The target is the quinol monooxygenase YgiN from Stackebrandtia.

Target sequence: MIIVHAEVRLLPEHRDAGLRLLRELAERTRSGDRGCLEYRYHVDVDDPLRLVCVEVWTDEAALREHLAAPHMNDPRSRFSEYTDGSEQVRVYRAEPVRPEAITG

Starting nanobody, numbered sequentially: QVQLQESGGGLVEAGGSLRLSCLGSGLISSIFLYGWFRQAPGKEREFVASILSNEDSTNYADSVKGRFTISRDNAKNTVYLQMSSLKPEDTAVYYCAGYRPFAPMVWGQGTQVTVSS

In silico complex, binder last:
Amino acid sequence: MIIVHAEVRLLPEHRDAGLRLLRELAERTRSGDRGCLEYRYHVDVDDPLRLVCVEVWTDEAALREHLAAPHMNDPRSRFSEYTDGSEQVRVYRAEPVRPEAITG
Amino acid sequence: QVQLQESGGGLVEAGGSLRLSCLGSGLISSIFLYGWFRQAPGKEREFVASILSNEDSTNYADSVKGRFTISRDNAKNTVYLQMSSLKPEDTAVYYCAGYRPFAPMVWGQGTQVTVSS
């Protein structure tokens, strides 16, 4: 499986508009994108403008299909106007493990 | 702005080898995943290979596994596709793509690869 942490920081004057767009994107992704196991935005407790989307995908092909989808590639999107430009993405190839297999 | 430019395409005999290059310019630090795609006449564009921008994590389409190798040179801002054991079925326009956070994918112009029998 693939885990993604997608980080973004909204501008204060655009926080409500940015959150609305991120919520709509997450709903569209969870309802329609093949192989989406989790897709949820979290707000940083120390910075209410900073968010991370925690994503879980069945495989890299599912992630690639998502990233190529029309809703991720809308040329009319104003989302970049709502952020401070510090966006970053981290991608991990991962498999679940039992907690007792780590302790020892 | 981010731009990608492919090079290295050409005519090659079956069984031969060719190396494609994808040179990035502009704000390429925003790209977290690079991909190679290809499109043969009358067919849809298909995935060939991908590489994470910061790690040696690669993936390949089944049709090219063991024959093609994707690699990256950070110092030259270039992604490569080394193609070996080429077949006529590999004939296509090859495209480099970059995936960016919260922004549309970036595509190169494409480079033609023709494999003769």
């Amino acid at each position: 499986m693939i885990i993604v942490h997608a980080e973004v920081r909204l501008l204060p004057e655009h926080r409500d508009a940015g959150l609305r767009l991120l919520r709509e994107l997450a709903e569209r992704t969870r309802s329609g994108d093949r192989g989406c196991l989790e897709y949820r935005y979290h707000v940083d407790v120390d910075d209410p403008l900073r968010l991370v989307c925690v994503e879980v995908w069945t495989d890299e092909a599912a992630l690639r299909e998502h990233l190529a989808a029309p809703h991720m590639n809308d040329p009319r999107s104003r989302f970049s106007e709502y952020t401070d430009g510090s966006e970053q993405v981290r991608v991990y190839r991962a498999e679940p493990v039992r907690p007792e297999a780590i302790t020892g | 702005q981010v731009q990608l430019q492919e090079s290295g395409g050409g005519l090659v005999e079956a069984g031969g080898s060719l190396r494609l290059s994808c040179l990035g310019s502009g704000l390429i630090s925003s790209i977290f995943l690079y991909g190679w795609f290809r499109q043969a006449p009358g067919k849809e564009r298909e995935f060939v290979a991908s590489i994470l921008s910061n790690e040696d994590s690669t993936n390949y389409a089944d049709s090219v596994k063991g024959r093609f190798t994707i690699s990256r040179d950070n110092a030259k801002n270039t992604v490569y596709l080394q193609m070996s054991s080429l077949k006529p079925e590999d004939t296509a326009v090859y495209y480099c793509a970059g995936y960016r956070p919260f922004a549309p994918m970036v595509w190169g112009q494409g480079t033609q690869v023709t494999v003769s029998s």

All structures and binding effects described here are computed predictions, not measurements.

Applied to the starting nanobody, p.Phe32Tyr + p.Phe102Leu is predicted to be strongly detrimental to binding. In the parent, Phe32 (CDR1) rests against target Leu67, Val89 and Val91, while Phe102 (CDR3) lies among target Ala6, Glu7, Val8, Leu22, Tyr41, Phe79 and Glu87. The mutant cannot be placed reliably. Adding a hydroxyl or removing a ring could each disturb these largely nonpolar sites.

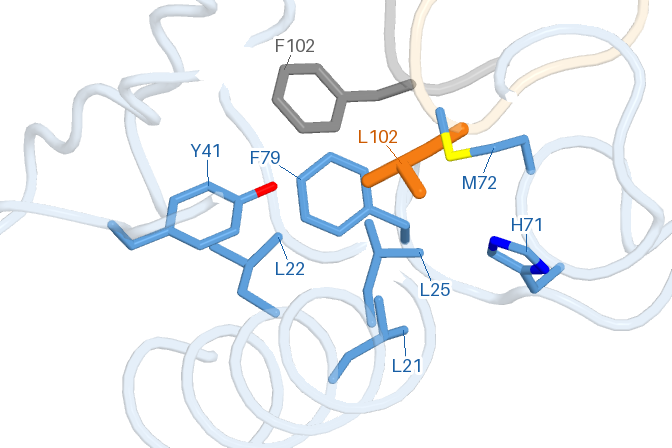
p.Phe102Leu near target Leu22, Tyr41 and Phe79, with the old side chain gray, the new one orange and target residues blue. Only one of the repeated predictions is pictured each time, with dashes for its possible hydrogen bonds; some don't hold up in repeat predictions, and the text doesn't count them.

For predicted binding, p.Phe102Met + p.Pro104Gln is highly unfavorable. Its position on the target is uncertain. Methionine keeps residue 102 hydrophobic but lacks a flat ring, and glutamine may loosen CDR3 where Pro104 meets target Asn73.

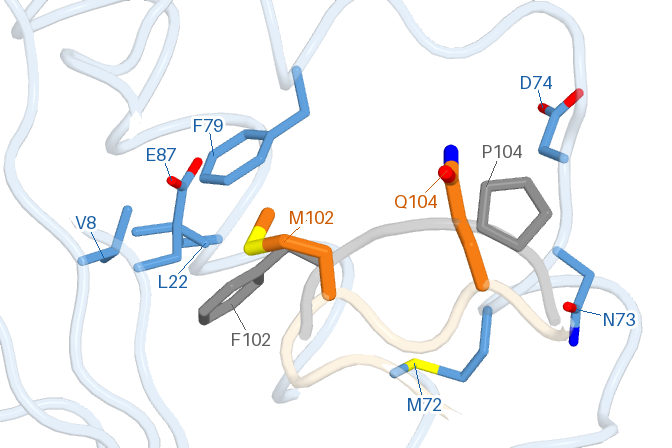
p.Phe102Met + p.Pro104Gln superposed on the parent's pose, with target Val8, Leu22, Asn73 and Phe79.

Introducing p.Asp56Gly + p.Met105Thr is expected to raise binding, and this mutant becomes the parent. Residue 56 (CDR2) makes no persistent target contact in either form. In CDR3, Thr105 gives up methionine's contact with target Ala68 but keeps the backbone hydrogen bond to target Asn73. A long side chain thus seems dispensable here, although the contacts do not explain the gain.

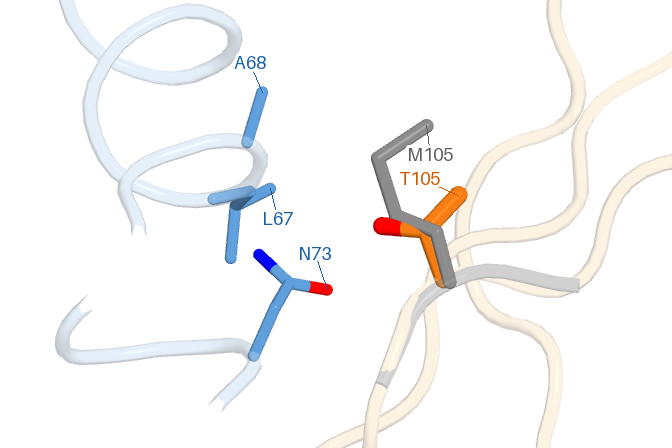
p.Met105Thr with target Leu67, Ala68 and Asn73.

Applied to the new parent, p.Tyr99Phe + p.Pro104Ser is predicted to weaken binding. These CDR3 positions still touch target Leu67 and Asn73, respectively, and binder Phe102 gains a contact with target Glu7. The contacts offer no explanation, though losing proline's rigidity may contribute.

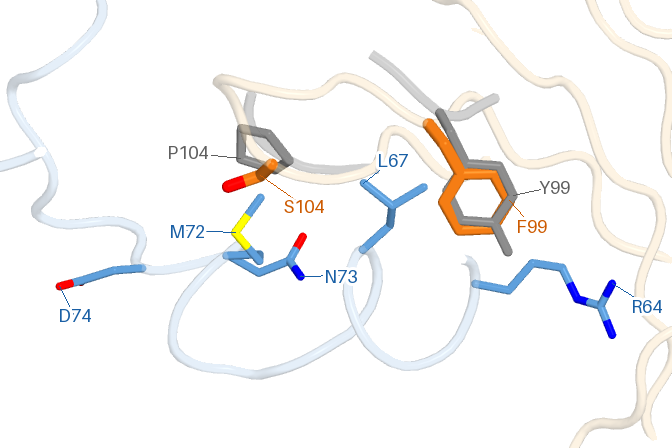
p.Tyr99Phe + p.Pro104Ser with target Arg64, Leu67 and Asn73.

For modelled binding, p.Leu52Val + p.Pro104Leu is very damaging. No dependable binding mode emerges. In the parent, Leu52 (CDR2) leans on Val91 in a target strand, which the shorter valine may not reach. Leu104 also replaces a backbone-constraining ring beside target Asn73.

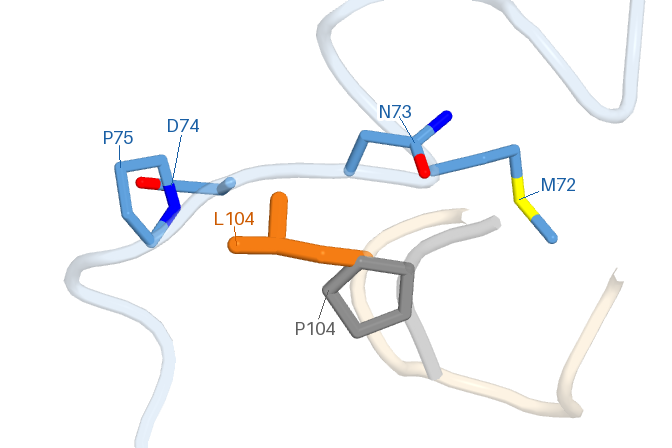
p.Pro104Leu with target Met72, Asn73 and Asp74.

Introducing p.Pro101Ala + p.Pro104Ser is expected to lower binding. In the parent's CDR3, Pro101 contacts target Glu87 and Val89, whereas Ala101 only grazes target Ala6 and Val89. Ser104 leaves target Asn73 and brushes Met72, and the nanobody shifts on the target. Removing both prolines may leave the loop around Phe102 too flexible.

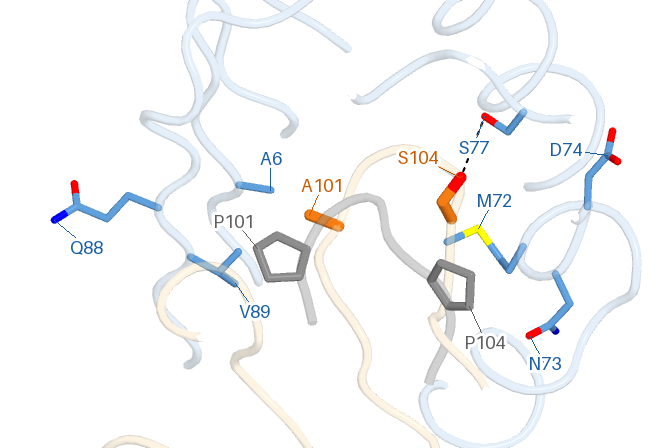
p.Pro101Ala + p.Pro104Ser with target Ala6, Met72, Asn73 and Val89.

Applied to the parent, p.Leu33Ile + p.Tyr99Phe is predicted to be detrimental. Leu33 (CDR1) lightly touches target Glu60 and Arg64, while Ile33 settles against target Leu63. Phe99 keeps target Leu67 and adds Arg64. However, binder Pro101 loses target Glu87 and binder Phe102 loses target Tyr41, so closer contact with the helix may come at the expense of CDR3's fit.

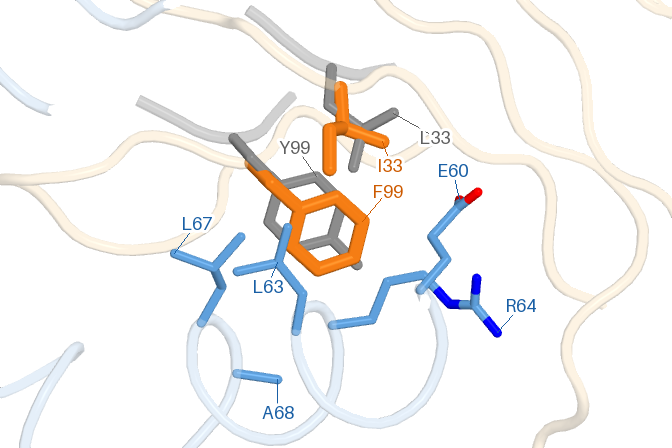
p.Leu33Ile + p.Tyr99Phe with target Glu60, Leu63, Arg64 and Leu67.

For predicted binding, p.Ser57Gln + p.Asn59Arg is markedly unfavorable. In CDR2, the hydrogen bond from Ser57 to target Arg93 gives way to a marginal glutamine contact. Arg59 keeps asparagine's contact with target Glu60 and adds a salt bridge, but also brings positive charge close to Arg93. Repulsion and the lost hydrogen bond plausibly outweigh the new ion pair.

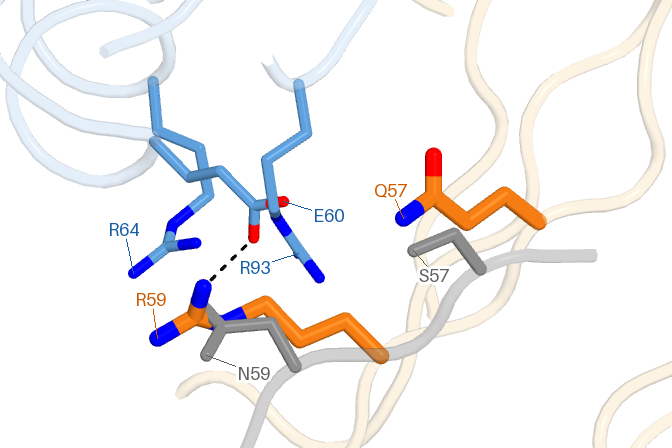
p.Ser57Gln + p.Asn59Arg with target Glu60, Arg64 and Arg93.

Introducing p.Ser50Pro + p.Pro104Arg is expected to lower binding sharply, and the complex is not convincingly modelled. Ser50 (CDR2) hydrogen-bonds to target Glu60 in the parent, which proline cannot do. Arginine puts a long, charged side chain where the compact Pro104 meets target Asn73. Either change could be responsible.

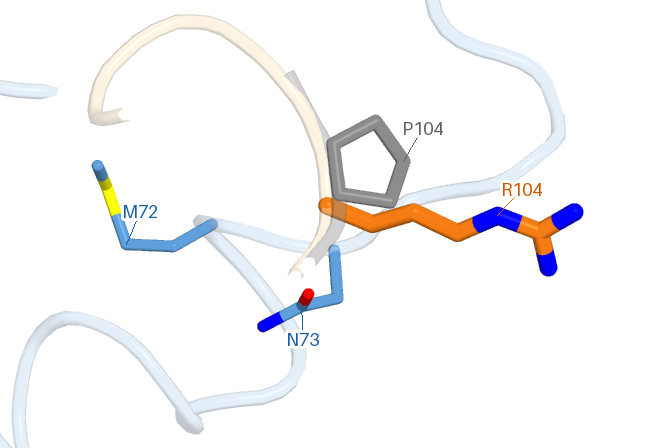
p.Pro104Arg superposed on the parent's pose, with target Met72 and Asn73.

Applied to the parent, p.Ser50Leu + p.Pro101Gln is predicted to impair binding severely. The mutant has no well-defined placement. Leucine removes the hydroxyl that bonds to target Glu60, and glutamine may be too large or polar for the space Pro101 occupies beside target Glu87 and Val89.

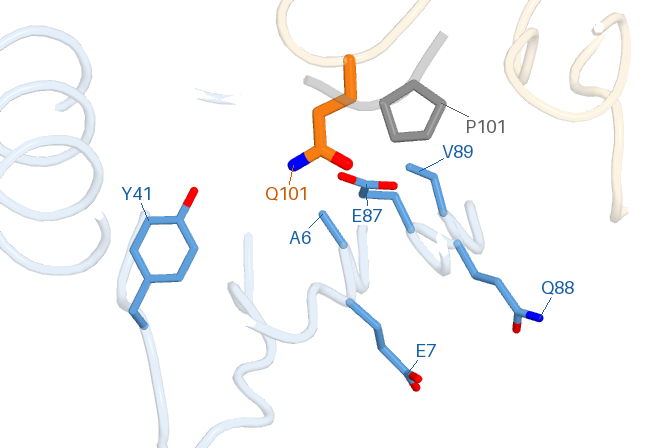
p.Pro101Gln with target Ala6, Glu87 and Val89.

For computed binding, p.Pro101Ala + p.Phe102Leu is strongly detrimental. Ala101 keeps only faint contact with target Glu87 and Val89. Leu102 retains target Phe79 but loses Ala6, Val8, Leu22, Tyr41 and Glu87. This suggests that leucine is hydrophobic enough for the pocket but cannot span it as the aromatic ring does.

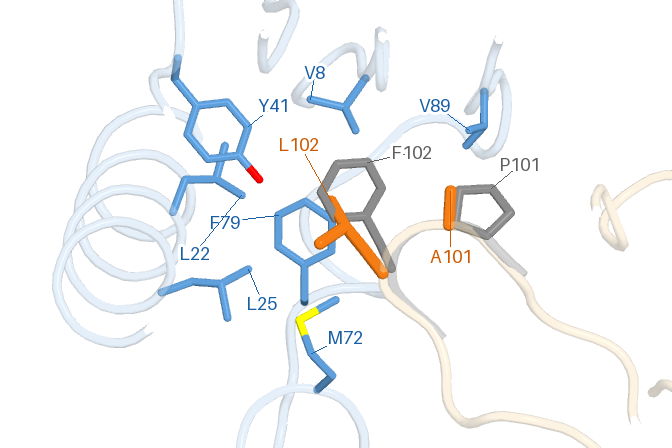
p.Pro101Ala + p.Phe102Leu with target Val8, Leu22, Tyr41, Phe79 and Val89.

Introducing p.Glu55Gly + p.Thr105Pro is expected to reduce binding greatly, with no trustworthy arrangement of the two chains. Glu55 (CDR2) only skims target Val91 in the parent, whereas Thr105 makes the backbone hydrogen bond to target Asn73. Proline lacks an amide hydrogen and restricts the backbone, so it may disrupt that bond, although glycine could also unsettle CDR2.

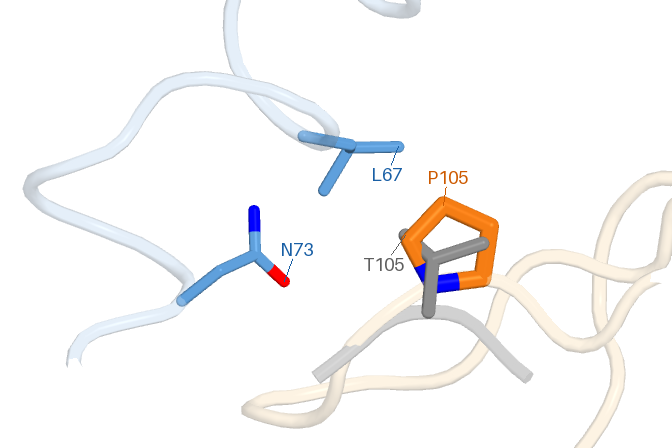
p.Thr105Pro with target Leu67 and Asn73.

Applied to the parent, p.Ser50Arg + p.Phe102Val is predicted to be highly detrimental. The mutant's orientation remains unresolved. Arginine could in principle pair with target Glu60, but it is much bulkier than serine and target Arg64 lies nearby. Valine probably leaves much of the Phe102 pocket empty.

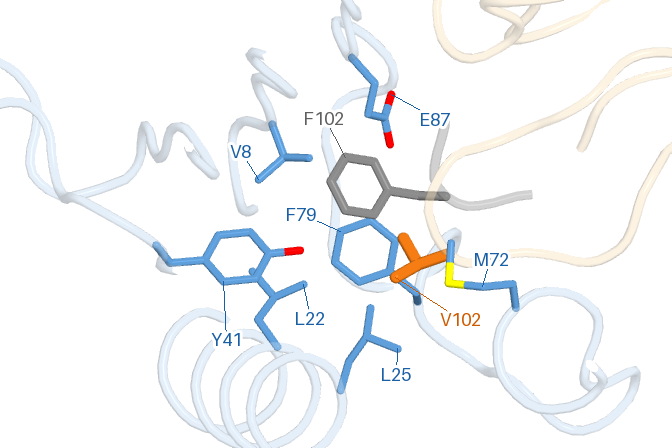
p.Phe102Val with target Val8, Leu22, Tyr41 and Phe79.

For modelled binding, p.Phe32Met + p.Tyr99Phe is unfavorable. Met32 keeps target Leu67, Val89 and Val91 and reaches Val4 and Leu63, while Phe99 adds target Ala68 to Leu67. Binder Ser29 gains a hydrogen bond to the backbone of target Glu87, and binder Leu33 closes on target Glu60 and Arg64. Meanwhile, binder Asn59 and Pro101 lose target Glu60 and Glu87, respectively. The added contacts may reflect a rearranged fit more than a tighter one.

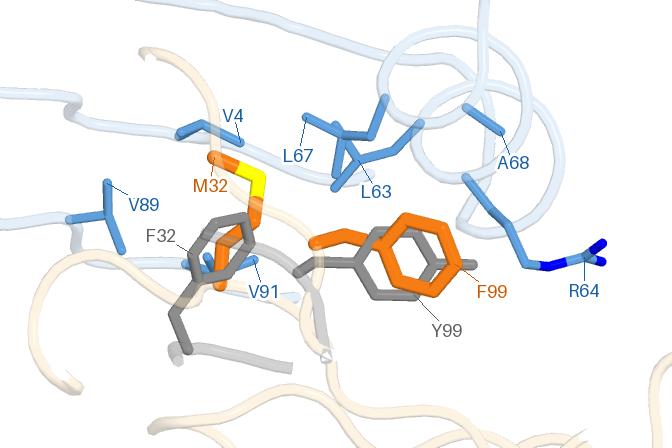
p.Phe32Met + p.Tyr99Phe with target Val4, Leu63, Leu67, Val89 and Val91.

Introducing p.Phe102Leu + p.Thr105Ala is expected to lower binding substantially, and the mutant cannot be positioned with confidence. Alanine can still make the backbone hydrogen bond to target Asn73 in principle. The missing ring at 102 is therefore the likelier cause, consistent with the earlier leucine mutants.

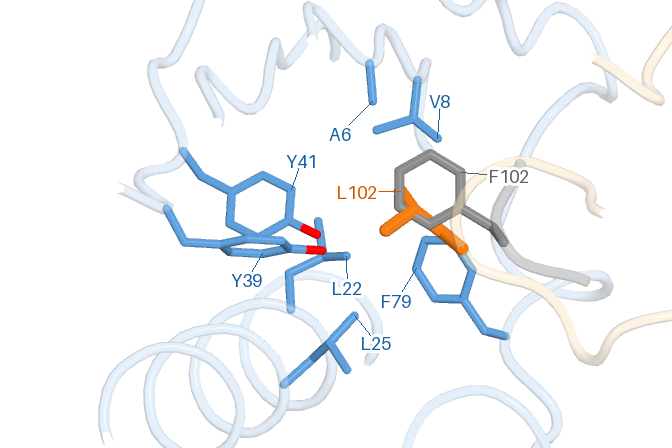
p.Phe102Leu with target Ala6, Val8, Leu22, Tyr41 and Phe79.

Applied to the parent, p.Ser50Asn + p.Asn59His is predicted to be very harmful to binding. No reliable complex results. Both original residues meet target Glu60, Ser50 through a hydrogen bond. The replacements can also donate hydrogen bonds but are larger, suggesting that size and geometry matter here alongside polarity.

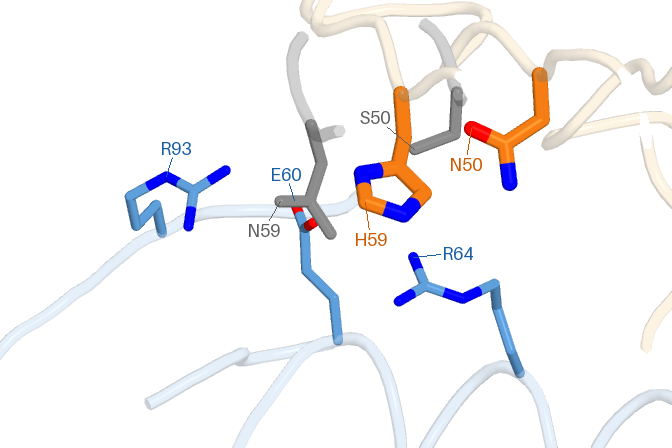
p.Ser50Asn + p.Asn59His with target Glu60, Arg64 and Arg93.

For predicted binding, p.Tyr99Phe + p.Pro101Ala is strongly beneficial, and this mutant becomes the parent. Phe99 lies against target Arg64 as well as Leu67. Ala101 trades proline's closer contacts with target Glu87 and Val89 for light ones with Ala6, Leu67, Met72 and Val89. Binder Leu33 gains target Arg64, and binder Phe102 gains target Glu7. Removing a hydroxyl and shrinking residue 101 may let CDR3 seat better while Phe102 and Pro104 remain. Each change fares poorly with other partners and neither is tested alone, so the credit belongs to the pair.

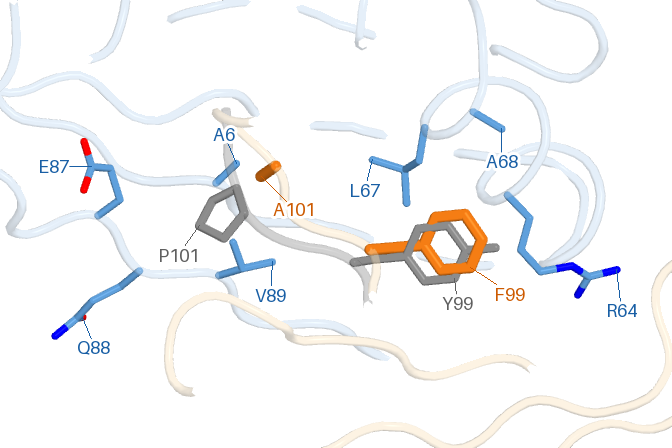
p.Tyr99Phe + p.Pro101Ala with target Ala6, Arg64, Leu67, Glu87 and Val89.

Introducing p.Ser50Asp + p.Asn59Ile into this parent is expected to lower binding sharply. Asp50 forms a salt bridge with target Arg64, but replaces serine's hydrogen bond to target Glu60 with a nearby like charge. Ile59 still touches Glu60, though without a polar group, and binder Leu33 loses Arg64. Again, a new ion pair appears not to compensate for repulsion from an adjacent charge.

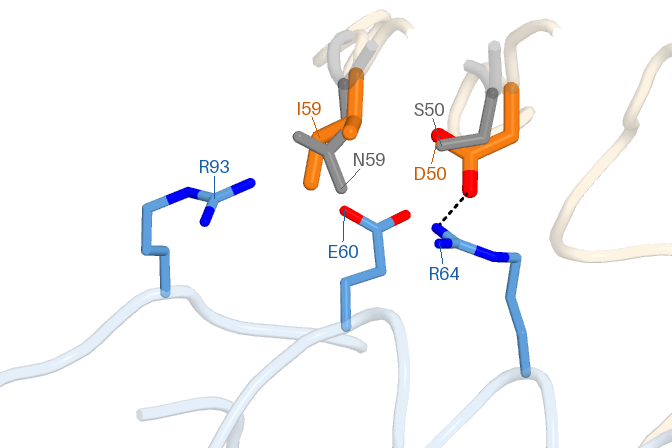
p.Ser50Asp + p.Asn59Ile with target Glu60, Arg64 and Arg93.

The best design carries p.Asp56Gly + p.Tyr99Phe + p.Pro101Ala + p.Met105Thr. Its interface is confidently modelled, and its predicted binding is far better than that of the starting nanobody.

Final sequence: QVQLQESGGGLVEAGGSLRLSCLGSGLISSIFLYGWFRQAPGKEREFVASILSNEGSTNYADSVKGRFTISRDNAKNTVYLQMSSLKPEDTAVYYCAGFRAFAPTVWGQGTQVTVSS

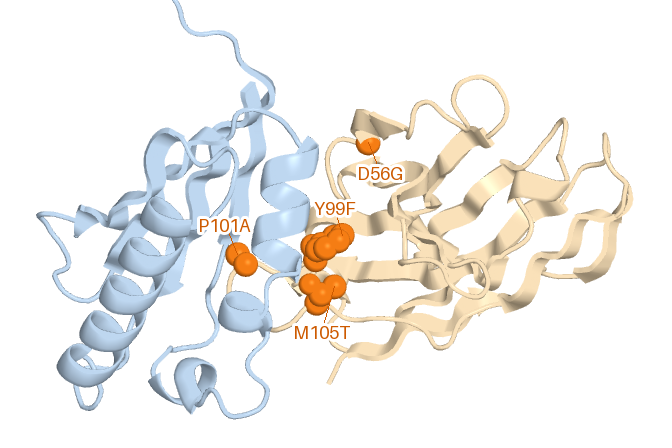
The final complex, with the target pale blue, the binder pale orange and side chains that differ from the start as orange spheres.

The predictions favor a binder that keeps an aromatic ring at 102, against target Ala6, Glu7, Val8, Phe79 and Glu87. Further hydrophobic side chains cover the neighboring surface: binder Phe32 on target Leu67, Val89 and Val91, binder Leu52 on Val91, and binder Leu33, framework Phe47 and Phe99 along target Arg64. Phe99 is favored together with a small Ala101. Binder Pro104 sits against target Asn73, and Thr105 hydrogen-bonds to that residue and to the backbone of target Leu67. The charged patch suits small, neutral polar residues, with binder Ser50 and Asn59 at target Glu60 and binder Ser57 at target Arg93.

Although every change is tested in a pair, the predictions argue against aliphatic residues at 102, replacing Ser50 or Pro104, proline at 105, and new charges that attract one of target Glu60, Arg64 and Arg93 while repelling another.